# A minibinder for a bacterial thioredoxin domain-containing protein

Our target was a bacterial thioredoxin domain-containing protein: MKIKSILTITLAIIISNFSYAQEKTATTQQIFTKSLEQATHENKNVFIIFRASWCSNCKKMDASMNAASTKKLFNENYVIKHLVVLESKNKKHLENAGSEDFLKKYGGDKQGVPFWLIFDSNGNLLADSKMVENEFVLKEKGRNIGCPAADNEVEAFIYKLKETSNLSDIELAIIAKQFKLNNPN

We began with this 68-residue minibinder: MSEPFSPKERQQAVRAARRKLIILAQGDPSPEARREIVQAYREAESKTDRELRELIARAQAALERLQQ

Predicted structure:
Amino acid sequence: MKIKSILTITLAIIISNFSYAQEKTATTQQIFTKSLEQATHENKNVFIIFRASWCSNCKKMDASMNAASTKKLFNENYVIKHLVVLESKNKKHLENAGSEDFLKKYGGDKQGVPFWLIFDSNGNLLADSKMVENEFVLKEKGRNIGCPAADNEVEAFIYKLKETSNLSDIELAIIAKQFKLNNPN
Amino acid sequence: MSEPFSPKERQQAVRAARRKLIILAQGDPSPEARREIVQAYREAESKTDRELRELIARAQAALERLQQ
């Protein structure tokens, strides 16, 4: 058996066990690094969503992104990853190590969840979930959109998607329609 | 000589220019440089194809300097 064959088998076993053992406890750095590698390979951007097990609007965000009309549109344009934050004391084991520091780094620690970020495949921040009044603003204050629902929230979300993807106007309209279903009014 | 963009290629070029300007704005530019970046962002859709290619090249060069 050649040395390359042994290394390949060993690496596959390690990756398998690592992925299984860390499915719910993978570190933030592991998740983010792997997302950038995948985004580079697939020529996509990275969509990071911060969530907590108690968060109903996080569940609405996931449902709206995974709807029959929208799932392919998101998955073809983004590598999508979740980071678990803000769990209660008895559920802290659900959090990805480093996730709250990562949230704080990007100004989300006082914004609530869902909070989301869009990066290019080199790890440059392109957009975040903050509602802002000018055309691009990543370092200015603004309230968290969270799960887009109100018309102005959906409009802001669609603008950020348009700027960070190859989605057509028709595809963006499909996404807008799906997220407007979250509006209670 | 560069050929004119198709409508799809032009939309993609405007988006590419704007993504580079977003990254430059995050590099903590001077207030004057930031105003120039914001103005270039707003004007990207109204540029000729030649001007848009020039903007992309300048923004890329600036990014390479920022990331050294």

Let's get our bearings. The target site had a hydrophobic patch, made of Leu126 on a strand and Phe136 and Leu138 on a loop. Alongside lay helical Tyr159 and Glu163, and accessible backbone from Lys162 to Leu167. The binder's first helix spanned both regions, and its second reached Phe136 and Glu163. Every structure, gain, loss and tie I describe was computed, not measured.

## Trial 1

With valine 38 changed to arginine in the second helix, the complex was predicted to form about as readily. Either side chain rested against the target's Phe136, so arginine's aliphatic stem may have stood in for valine. The starting design remained the current lead.

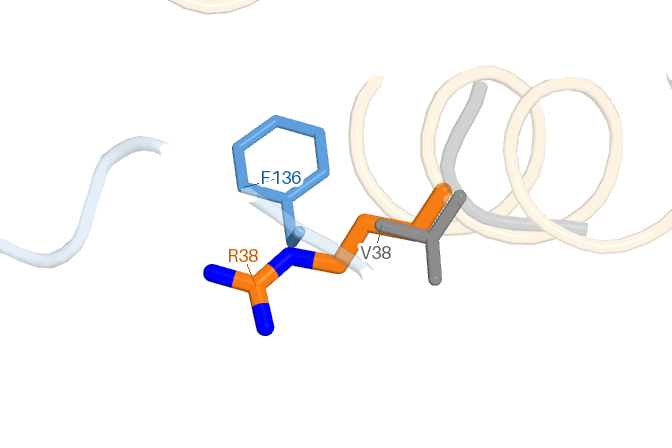
Valine 38 (gray) to arginine (orange), with the target's Phe136 (blue). Here and below, any dashes link polar atoms that lie close in one sampled model; the text counts only contacts that most of the models share.

## Trial 2

Tyrosine 41 to histidine, also in the second helix, was predicted to be highly favorable for binding. Tyrosine had touched the target's Glu135 and Phe136 and hydrogen-bonded to Tyr159 and Glu163. Histidine kept only Phe136 and Glu163, while the binder's Arg18 took over the bond to Tyr159 and its Arg19 lost some contacts. Perhaps the smaller ring fitted this partly polar spot more comfortably. This became the current lead.

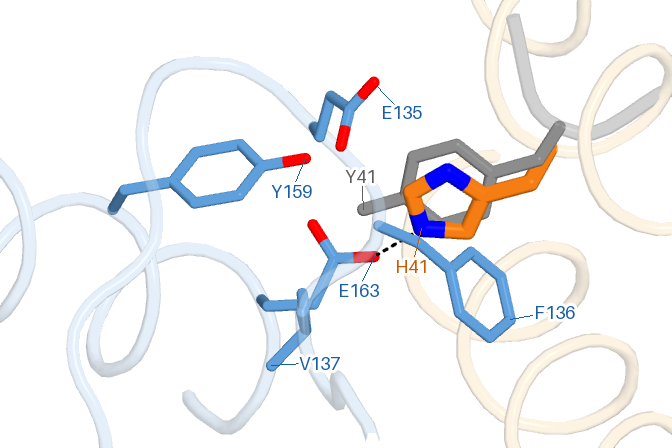
Tyrosine 41 to histidine, with target Phe136, Tyr159 and Glu163.

## Trial 3

Isoleucine 22 to alanine with alanine 25 to tyrosine was a large step backward in predicted binding. In the first helix, Ile22 had covered the target's hydrophobic patch, and Ala25 had met its Phe136. The variant could not be placed reliably, so lost packing and crowding are only possible explanations.

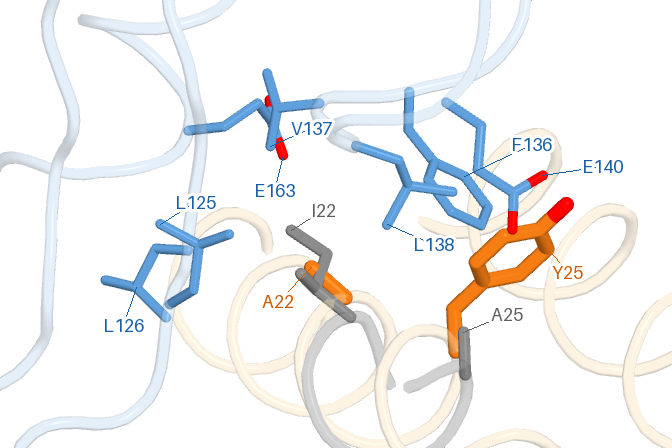
Isoleucine 22 to alanine and alanine 25 to tyrosine, with target Leu126, Phe136 and Leu138.

## Trial 4

The variant combining arginine 19 to asparagine and histidine 41 to isoleucine was predicted to bind far worse. Both original residues had hydrogen-bonded to the target's Glu163, the arginine to its backbone. Those bonds vanished and the binder shifted, with Asn19 reaching the target's Asn45 and Ile41 merely touching Glu163. Either substitution could have been responsible.

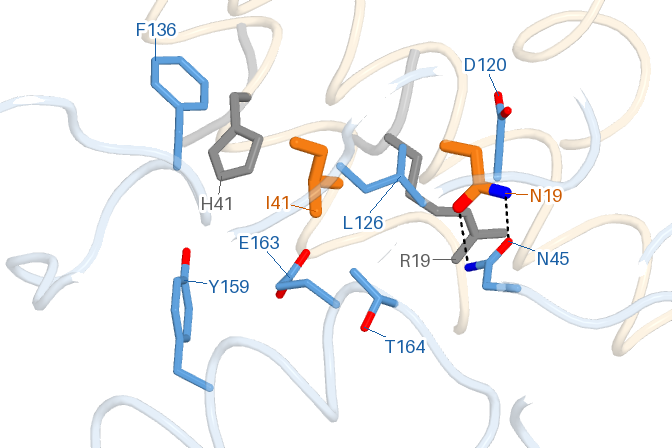
Arginine 19 to asparagine and histidine 41 to isoleucine, with target Asn45 and Glu163.

## Trial 5

The binder bearing glutamine 26 to methionine was expected to engage the target much less tightly than the current lead. Near the first helix's end, glutamine had hydrogen-bonded to the backbone of the target's Leu125. Methionine lay against Leu125 and Leu138, but that packing apparently could not replace the bond.

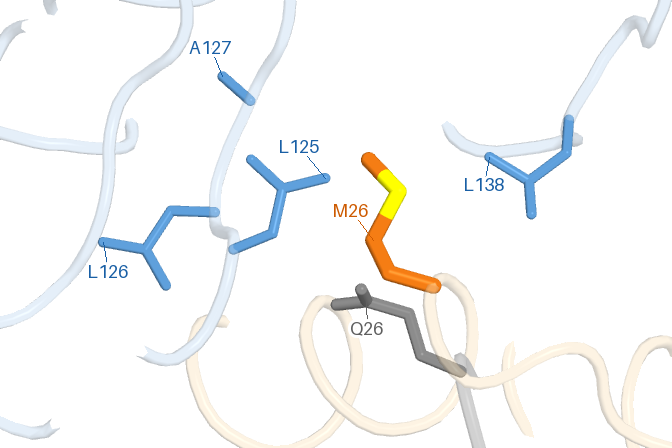
Glutamine 26 to methionine, with target Leu125 and Leu138.

## Trial 6

The variant with arginine 15 to aspartate and histidine 41 to valine showed much poorer predicted binding. Arg15 had bonded to the target's backbone at Ser165 and Leu167, and His41 to its Glu163. No dependable structure emerged, though neither replacement would normally donate such hydrogen bonds.

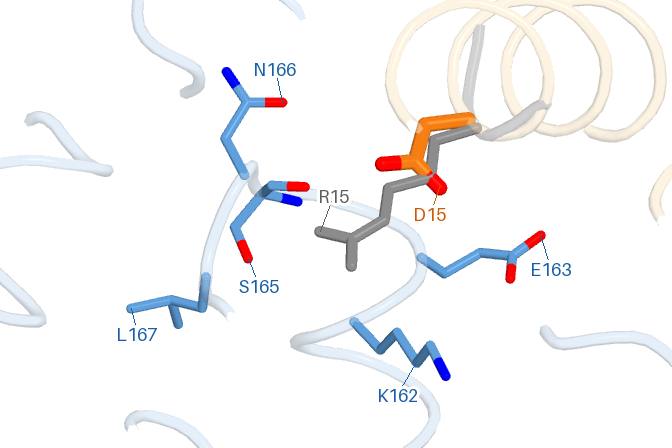
Arginine 15 to aspartate, overlaid on the earlier design's pose, with target Ser165 and Leu167.

## Trial 7

After alanine 16 to glutamate and isoleucine 23 to valine, both in the first helix, the complex was predicted to form more readily. Position 16 made no lasting target contact either way. The shorter valine kept the target's Asn124 but gave up Leu126. These contacts did not explain the gain. Both substitutions entered the current lead.

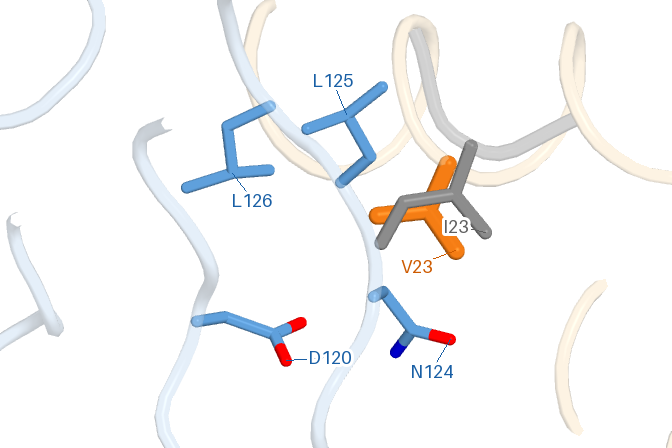
Isoleucine 23 to valine, with target Asn124 and Leu126.

## Trial 8

Glutamine 12 to phenylalanine with alanine 25 to histidine was computed to be unfavorable for binding. Phenylalanine leaned on the target's Asn166, which glutamine had only grazed, while position 25 stayed against its Phe136. A greasy ring may have suited that polar neighbor poorly, but the substitutions' effects could not be separated.

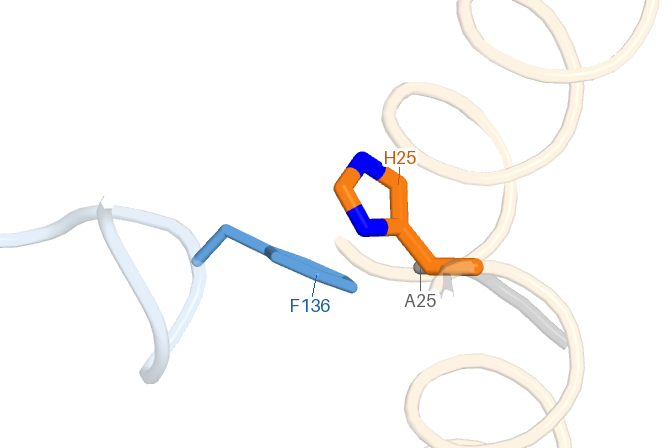
Alanine 25 to histidine, with target Phe136.

## Trial 9

In predicted binding, glycine 27 to arginine with glutamate 43 to glutamine was a step back from the current lead. Arginine added a hydrogen bond to the target's Asn124, where glycine had made no regular contact. Position 43, in the second helix, stayed off the interface. Nothing in these contacts accounted for the loss.

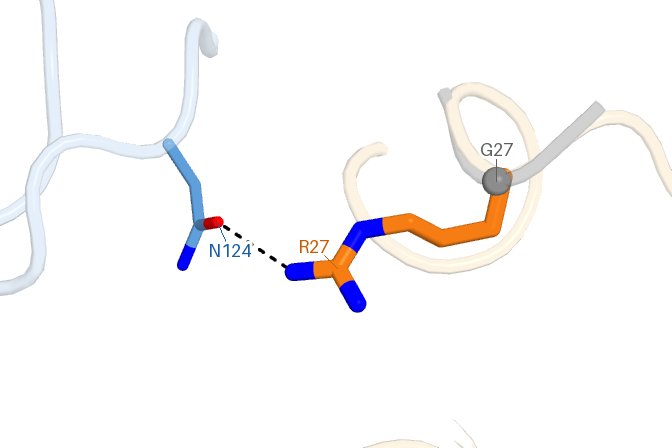
Glycine 27 to arginine, with target Asn124.

## Trial 10

The variant pairing alanine 25 to histidine with valine 38 to isoleucine was modelled as binding worse. Both positions touched the target's Phe136 before and after. Enlarging two side chains around one ring might have crowded it, although the contacts showed no obvious fault.

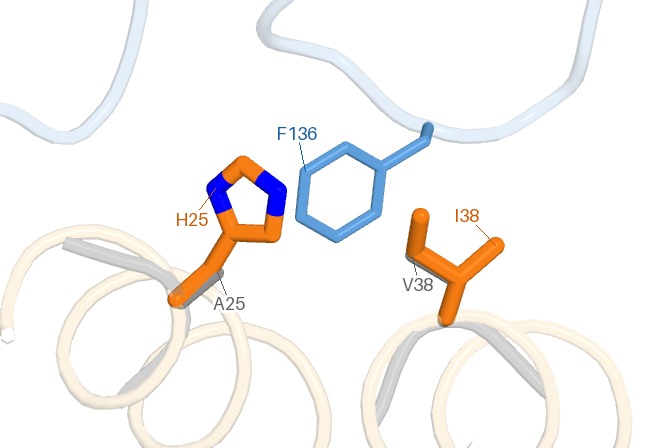
Alanine 25 to histidine and valine 38 to isoleucine, with target Phe136.

## Trial 11

The binder bearing glycine 27 to arginine alone was predicted to engage about as tightly as the current lead, which was retained. The bond to the target's Asn124 appeared again without evident benefit. That suggested trial 9's loss involved glutamine at binder position 43, alone or in combination.

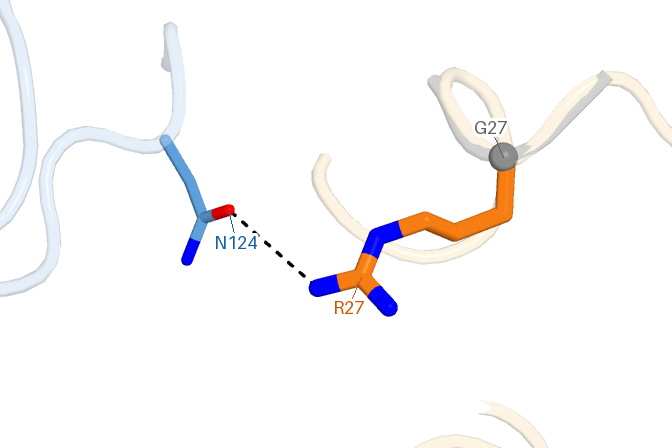
Glycine 27 to arginine, beside target Asn124.

## Trial 12

The variant with alanine 25 to histidine and aspartate 28 to glutamate showed better predicted binding. Histidine, like alanine, met the target's Phe136, and the binder's Ile22 regained a contact with target Leu138 lost in trial 7. Loop position 28 made no persistent contact as either residue. Remember that histidine 25 had also appeared in two losing pairs, so we cannot credit it alone. Both substitutions joined the current lead.

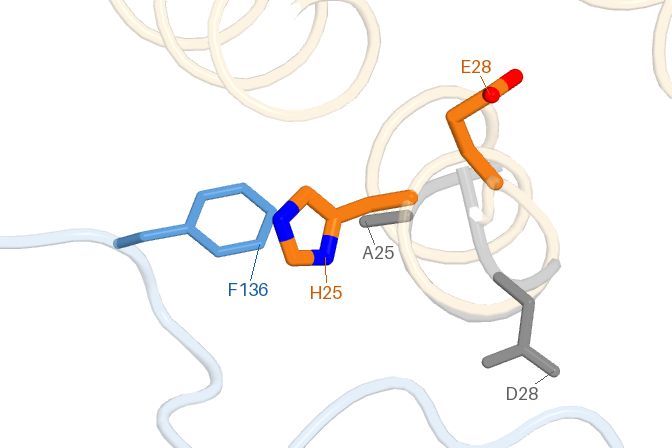
Alanine 25 to histidine and aspartate 28 to glutamate, with target Phe136.

## Trial 13

With histidine 25 changed to glycine, the complex was expected to form far less readily. Glycine abandoned the target's Phe136 and only brushed Val137, Leu138 and Lys139, while the binder's Arg15 let go of target Lys162. Removing the side chain probably cost packing, and glycine may also have loosened the helix.

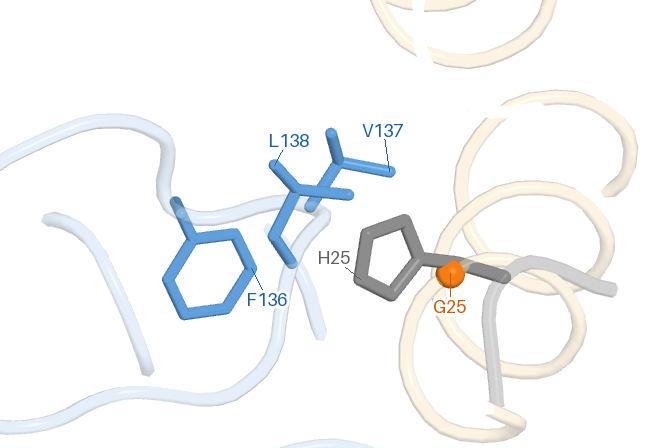
Histidine 25 to glycine, with target Phe136, Val137 and Leu138.

## Trial 14

Valine 38 to leucine with histidine 41 to isoleucine was predicted to be strongly unfavorable for binding. Both original residues had touched the target's Phe136, and the variant found no trustworthy placement. Isoleucine could not supply histidine's hydrogen bond to target Glu163, a plausible cause, although leucine may have contributed.

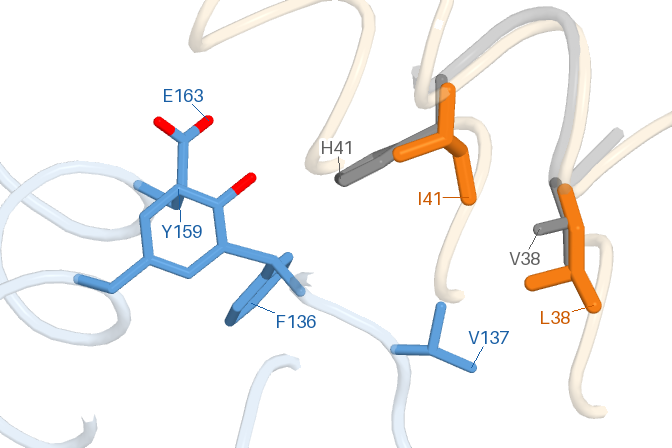
Histidine 41 to isoleucine and valine 38 to leucine, with target Phe136 and Glu163.

## Trial 15

Valine 23 to serine was a major setback in computed binding. Valine had sat against the target's Asn124, whereas the serine variant's position on the target was uncertain. Since isoleucine and valine had both served here, I would infer a need for nonpolar bulk.

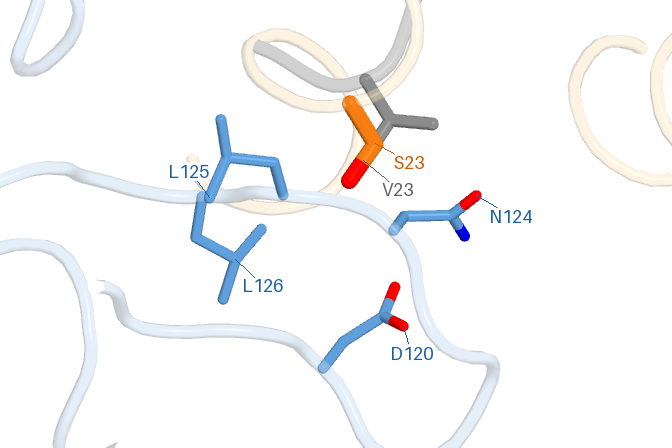
Valine 23 to serine, with target Asn124 and Leu126.

## Trial 16

The variant carrying histidine 25 to arginine and histidine 41 to aspartate was predicted to bind far worse. Both histidines had contacted the target's Phe136. Aspartate 41 may have been repelled by target Glu163, but with two substitutions and no reliable structure, that remained conjecture.

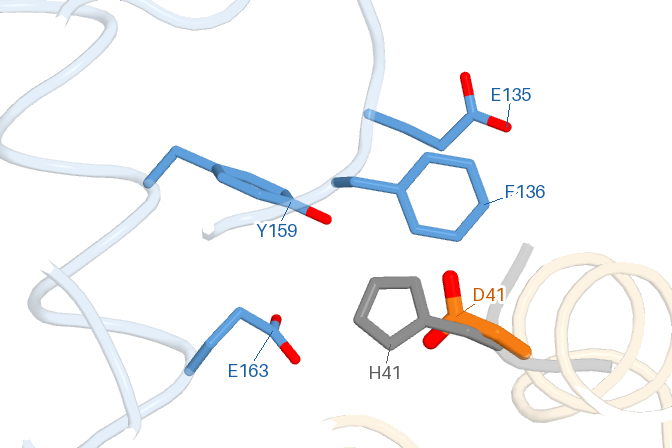
Histidine 41 to aspartate, with target Phe136 and Glu163.

## The final design and its lessons

The best design came from trial 12, with a confidently modelled interface and far better predicted binding than the start: MSEPFSPKERQQAVREARRKLIVLHQGEPSPEARREIVQAHREAESKTDRELRELIARAQAALERLQQ

It carried alanine 16 to glutamate, isoleucine 23 to valine, alanine 25 to histidine, aspartate 28 to glutamate and tyrosine 41 to histidine.

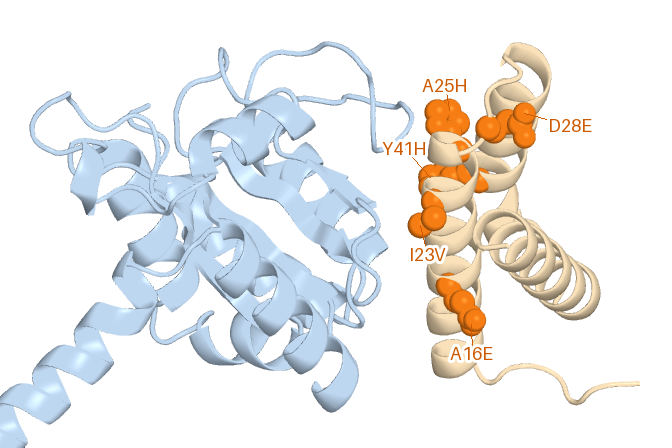
The final complex, with the target pale blue, the binder pale orange and the substituted side chains as orange spheres.

So what did this target want? The predictions favored hydrogen-bond donors around a packed center. Binder His41, the only substitution shown to help by itself, offered a compact polar ring to the target's Phe136 and Glu163. Binder Arg18 formed a salt bridge with that glutamate, while Arg15, Arg19 and Gln26 held the target's backbone. For packing, the favored binder had Ile22 on the hydrophobic patch, a branched nonpolar residue at 23, and His25 and Val38 against target Phe136.

The predictions argued against serine at 23, glycine at 25 and methionine at 26. On evidence from paired substitutions only, they also discouraged aliphatic or acidic residues at 41, shrinking Ile22, and replacing Arg15 or Arg19.